User: The target is the flavin reductase like domain-containing protein from Kandleria vitulina: MENLNMDVFTCFSKDWALVTCGEKEDYNTMLIGWGGLGTMWAKPSCTIYIRDSRYTKEYLDKNEYFTVSFFPKGHEKDLGYLGRVSGRDEDKIAHTSLTPMSVNHGMSFKEAKLTLVCKTMYKQRMELSQLSEDMQERFYKDGDLHNMYIAEVVEVIQ

The starting design is a 65-residue minibinder: MFEELKSILKNHPEDAMYVQQLAMRSEELSKEEKKEIFAEIAKLSGGFSSDQKDHLSDGEELVSR

Where do they meet?

Expert: Binder helix 2 lies against the target's W16 and a charged patch including K14, D15 and E76. Helix 4 reaches target W34, R51 and R54, and a binder loop touches target R84. Every structure and effect described here is computed rather than measured.

User: Binder M24, in helix 2, rests against target K14. Should I expect M to P at position 24 to boost binding?

Expert: No, expect a decline. The variant has no reliable placement, probably because proline disrupts the helix. The starting design remains the incumbent, the best so far.

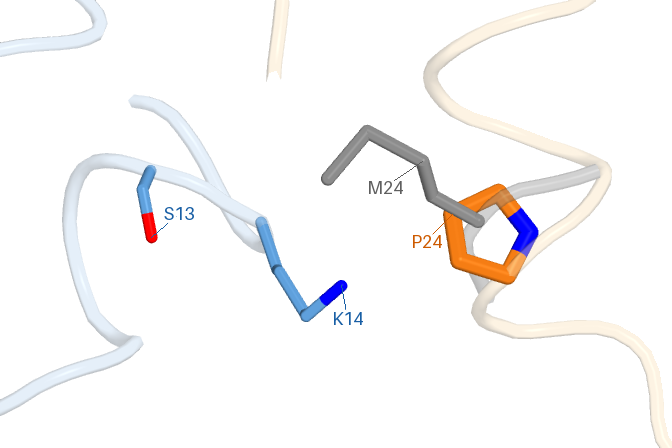
M to P at position 24 beside target S13 and K14, with the old side chain gray, the new orange and target residues blue. Only one of the repeated predictions is pictured each time, with dashes for its possible hydrogen bonds; the text goes by what most predictions agree on, which may be fewer bonds.

User: Binder loop residue D15 grazes target R84, while Q21 in helix 2 touches target W16 and E76 and hydrogen-bonds to the target backbone at K14 and D15. Is predicted binding worse or better with D to E at position 15 plus Q to H at position 21?

Expert: Better, and both carry forward. E15 forms a salt bridge with target R84, while H21 keeps the glutamine's contacts and adds packing against target D15 and L79. Elsewhere, binder D58 replaces D54 in hydrogen-bonding to target W34 and loses its bridge to R138. Either substitution could explain the gain.

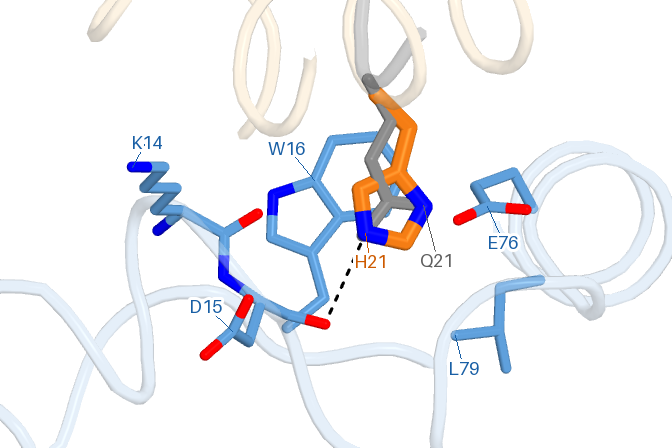
Q to H at position 21, with target K14, D15, W16, E76 and L79.

User: Y18 in helix 2 lies against target E76 and K77. If Y to I at position 18 goes in, is the modelled complex more or less stable?

Expert: Far less stable, with no dependable pose. A shorter, branched side chain may fail to cover the surface the ring covers.

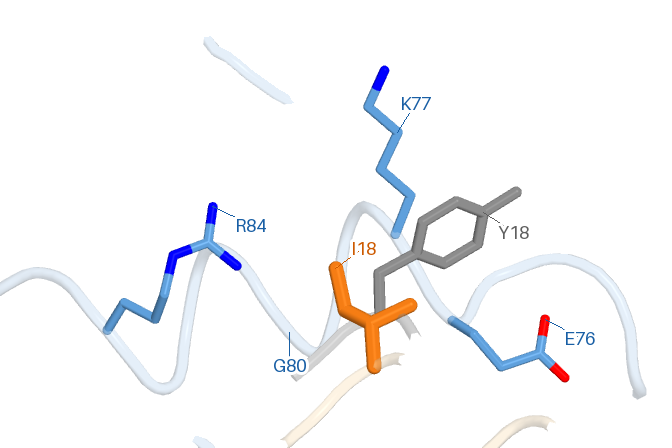
Y to I at position 18, near target E76 and K77.

User: Hypothetically, would Y to R at position 18 plus H to S at position 21, where both residues touch target E76, make binding worse or better?

Expert: Far worse in the prediction, and the binder's placement is uncertain. Removing both rings probably costs packing, though this trial cannot apportion the loss.

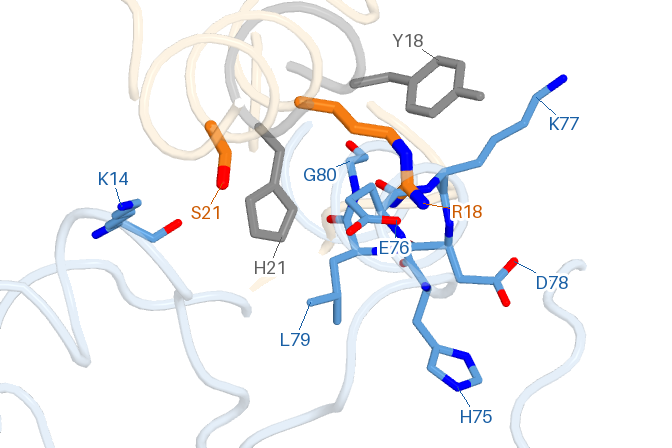
Y to R at position 18 and H to S at position 21, overlaid on the earlier pose near target K14, E76 and K77.

User: M17 in helix 2 nestles against target W16, G80 and G83. Should I expect M to R at position 17 to boost binding?

Expert: No, expect a steep decline. No trustworthy arrangement emerges. A tryptophan and two glycines likely suit flexible, nonpolar methionine better than a bulky charged group.

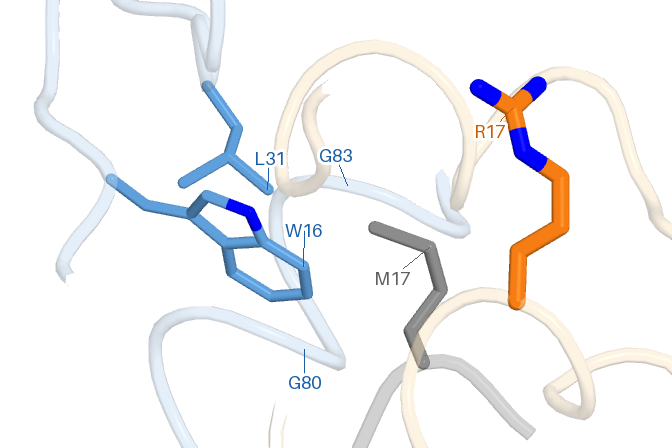
M to R at position 17, overlaid on the earlier pose near target W16, G80 and G83.

User: R25 in helix 2 forms salt bridges with target D15 and E76 and hydrogen-bonds to the backbone of F71. Is predicted binding worse or better with R to D at position 25?

Expert: Far worse, without a credible pose. Aspartate would presumably repel the two acids that arginine attracts.

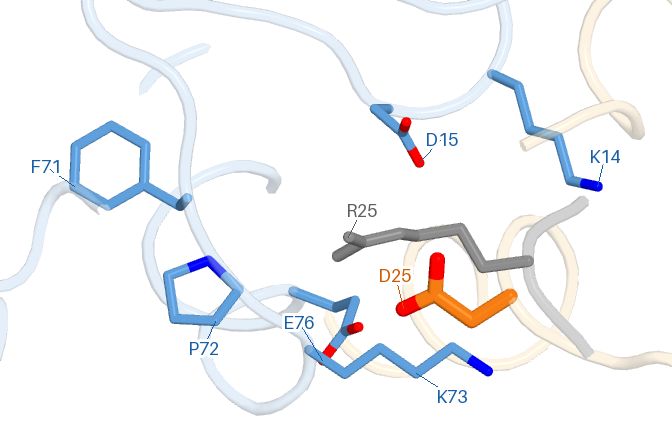
R to D at position 25, overlaid on the earlier pose near target D15, F71 and E76.

User: Binder M17 touches target W16, and Q52 in helix 4 touches target R84. With M to H at position 17 and Q to I at position 52, is the modelled complex more or less stable?

Expert: Far less stable, and the contacts are uncertain. Another polar residue at 17 may be responsible, but the isoleucine could contribute too.

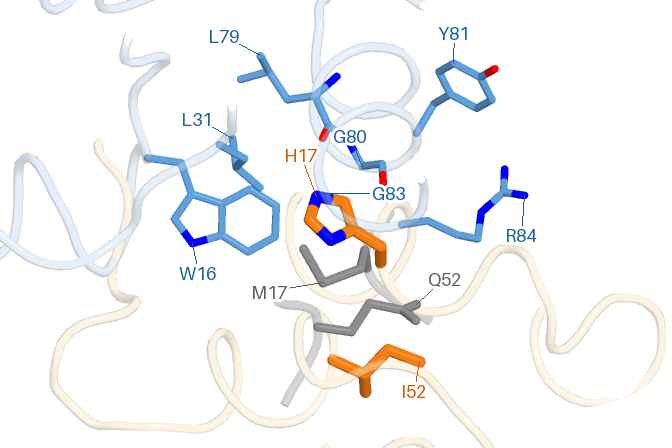
M to H at position 17 and Q to I at position 52, overlaid on the earlier pose near target W16 and R84.

User: H55 in helix 4 contacts target W16, L31 and I32, hydrogen-bonding to L31's backbone. Hypothetically, would H to L at position 55 make binding worse or better?

Expert: Better, by prediction, so L55 joins the incumbent. It still touches target W16 and L31, without the hydrogen bond. This greasy patch seems to prefer a nonpolar partner.

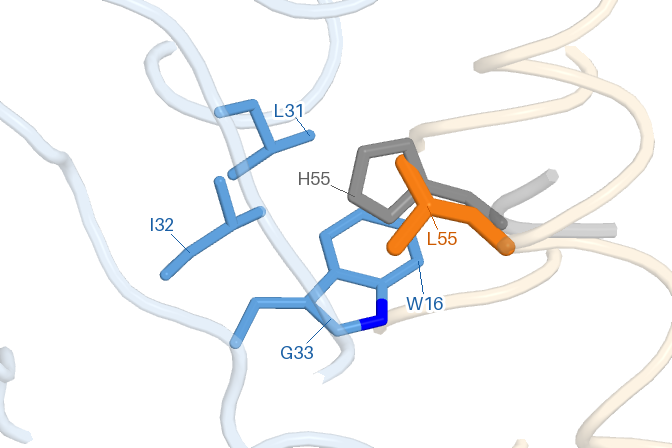
H to L at position 55, with target W16, L31, I32 and G33.

User: D54 in helix 4 lies against target W34, pairs with R51 and hydrogen-bonds to H146. Should I expect D to I at position 54 to boost binding?

Expert: No, expect a large decline, with no reliable placement. Isoleucine can make neither polar interaction, which likely explains it.

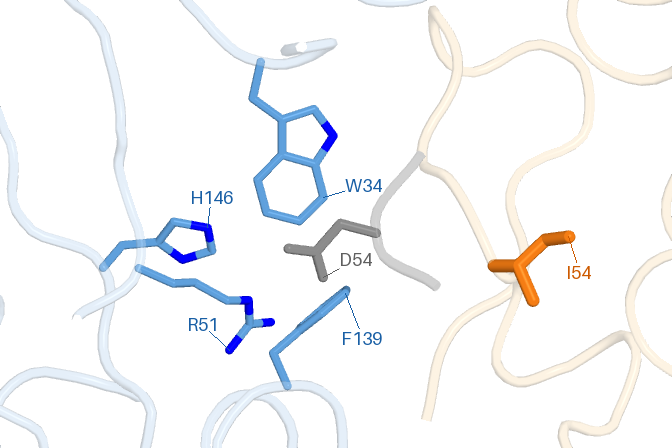
D to I at position 54, overlaid on the earlier pose near target W34, R51 and H146.

User: Binder R25 bridges target D15 and E76. Is predicted binding worse or better with R to E at position 25?

Expert: Far worse. E25 still touches target E76 but puts negative charge beside both acids, and binder S50 and D51 lose polar contacts. As with aspartate, repulsion is the likely cause.

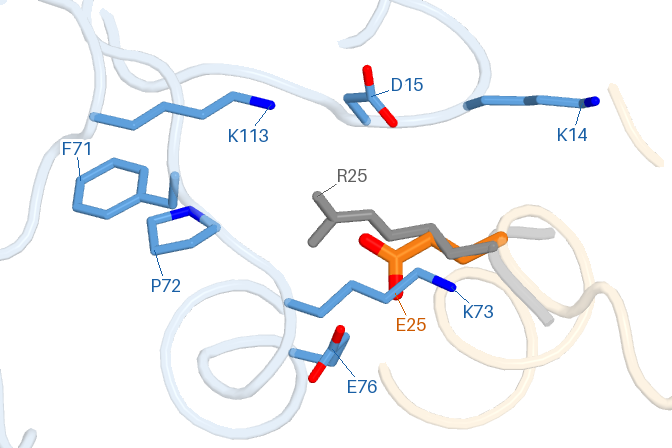
R to E at position 25, with target D15, K73 and E76.

User: Binder loop residue E14 touches target R84 and hydrogen-bonds to it through its own backbone. With E to H at position 14, is the modelled complex more or less stable?

Expert: About equally stable, so the incumbent stays. H14 keeps both contacts, and a backbone bond presumably depends little on the side chain.

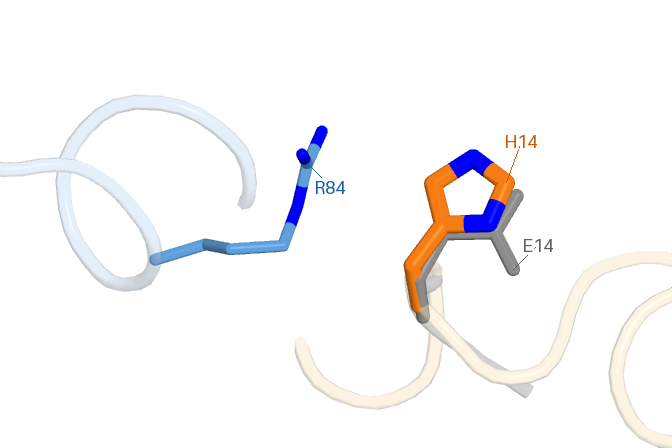
E to H at position 14, beside target R84.

User: Its loop neighbor E15 has a salt bridge to target R84. Hypothetically, would E to F at position 15 make binding worse or better?

Expert: Neither, in the prediction, and E15 stays. F15 leans on target K77 instead. That may offset the lost bridge, or the bridge may matter little.

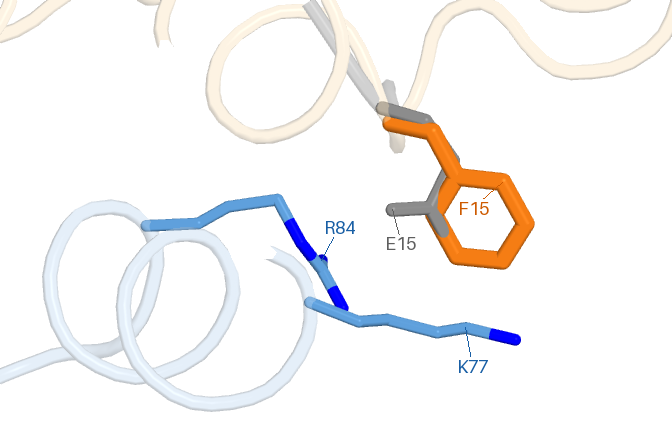
E to F at position 15, with target K77 and R84.

User: Back at binder E14, against target R84, should I expect E to W at position 14 to boost binding?

Expert: No, expect no real change, so E14 stays. W14 keeps the same contacts, while binder Q52 gains a hydrogen bond to target R84's backbone and E15 loses its bridge. Side-chain identity again seems unimportant here.

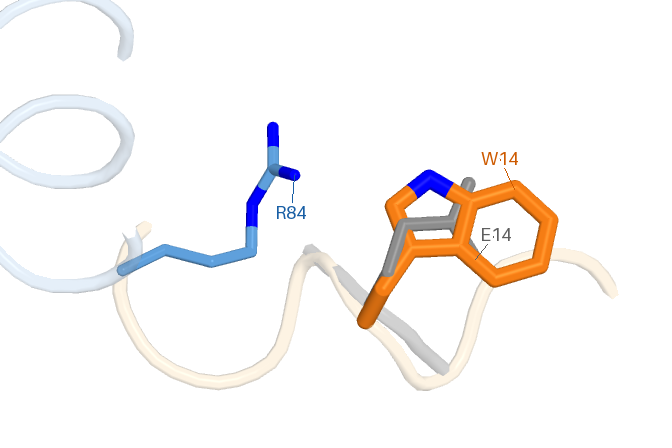
E to W at position 14, beside target R84.

User: Binder M24 rests on target K14. Is predicted binding worse or better with M to H at position 24?

Expert: Worse. H24 still touches K14, though binder R25 loses packing against target E76. Methionine may better suit the lysine's hydrocarbon stem, but the contacts don't settle it.

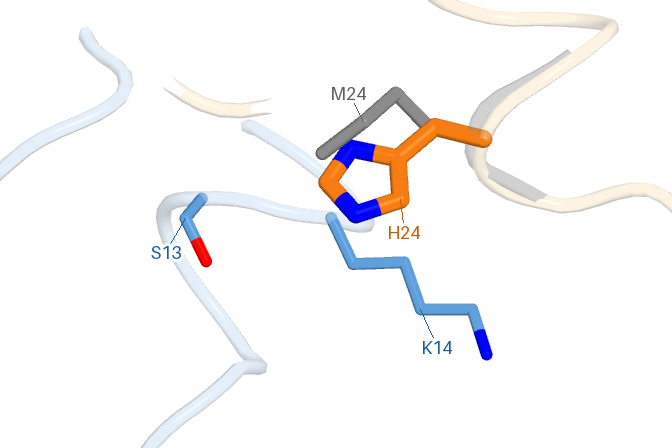
M to H at position 24, with target S13 and K14.

User: Binder D54 meets target W34, R51 and H146. If D to Y at position 54 goes in, is the modelled complex more or less stable?

Expert: Far less stable, with no convincing pose. Tyrosine removes the charge facing R51 and may crowd the site.

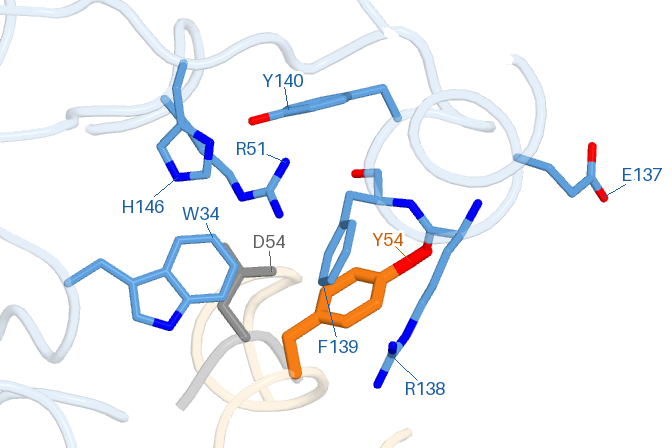
D to Y at position 54, overlaid on the earlier pose near target W34, R51 and H146.

User: Q20 in helix 2 touches target W16. Hypothetically, would Q to L at position 20 make binding worse or better?

Expert: Better, as modelled, and L20 enters the incumbent. It also touches W16, probably offering the ring a better nonpolar partner. Binder S57, D58 and L62 gain packing against target F139, W34 and K14 respectively, while binder E15 loses its bridge and R25 sheds some contacts.

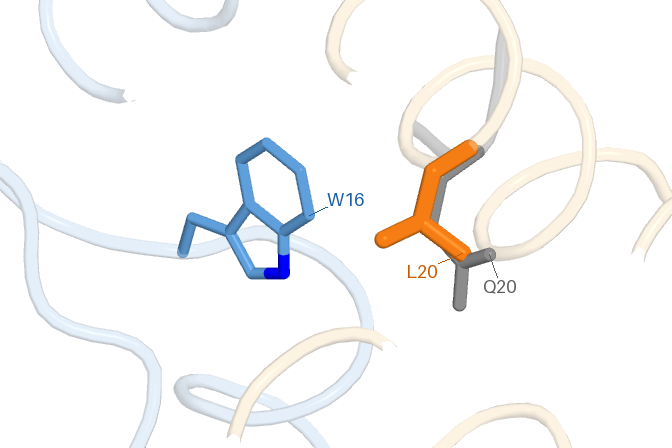
Q to L at position 20, beside target W16.

User: Binder D54 now touches target W34 and pairs with R51. Should I expect D to G at position 54 to boost binding?

Expert: No, expect a decline. G54 only brushes W34, the bridge is gone, and binder S57 leaves target F139. Glycine may cost less than isoleucine or tyrosine because it removes the charge without adding bulk.

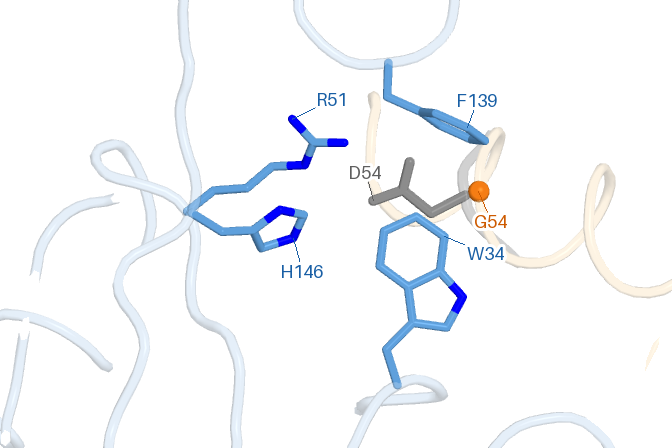
D to G at position 54, with target W34, R51, F139 and H146.

User: Binder H21 sits among target D15, W16, E76 and L79, hydrogen-bonding to the target backbone. Is predicted binding worse or better with H to L at position 21?

Expert: Neither; it is about unchanged, and H21 stays. L21 keeps the packing without those bonds, while binder R25 gains one to target D15's backbone. Filling this space may matter more than hydrogen bonding.

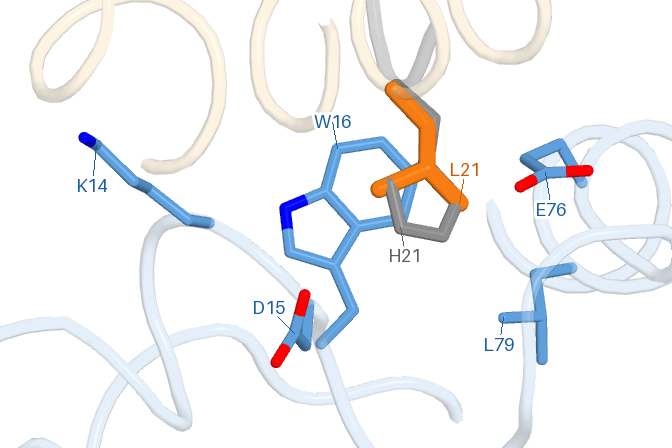
H to L at position 21, with target K14, D15, W16, E76 and L79.

User: Which design comes out best?

Expert: The incumbent carrying E15, L20, H21 and L55, predicted to bind far better than the start: MFEELKSILKNHPEEAMYVLHLAMRSEELSKEEKKEIFAEIAKLSGGFSSDQKDLLSDGEELVSR

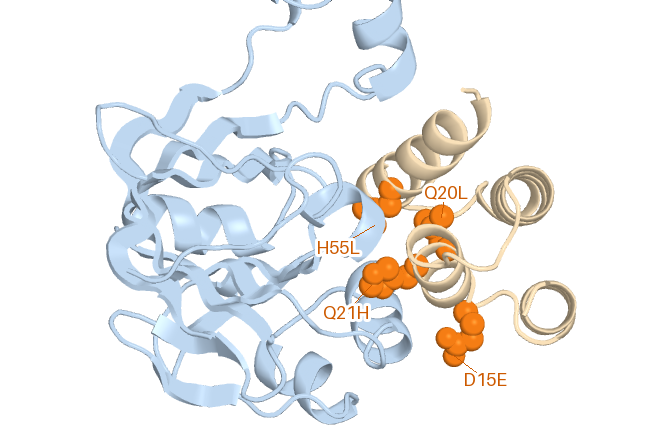
The final complex, with the target pale blue, the binder pale orange and side chains that differ from the start as orange spheres.

User: What does this target want from a binder?

Expert: The predictions favor nonpolar side chains around target W16: methionine at binder position 17 and leucines at 20 and 55. They also favor complementary charges, with binder R25 facing target D15 and E76, and binder D54 facing target R51. Along helix 2, they prefer tyrosine at 18, methionine at 24 and a space-filling histidine or leucine at 21. Binder loop positions 14 and 15 appear tolerant.

They argue against acids at 25, losing the aspartate at 54 (especially to something bulky), removing the ring at 18, proline or histidine at 24, and charged or probably other polar residues at 17.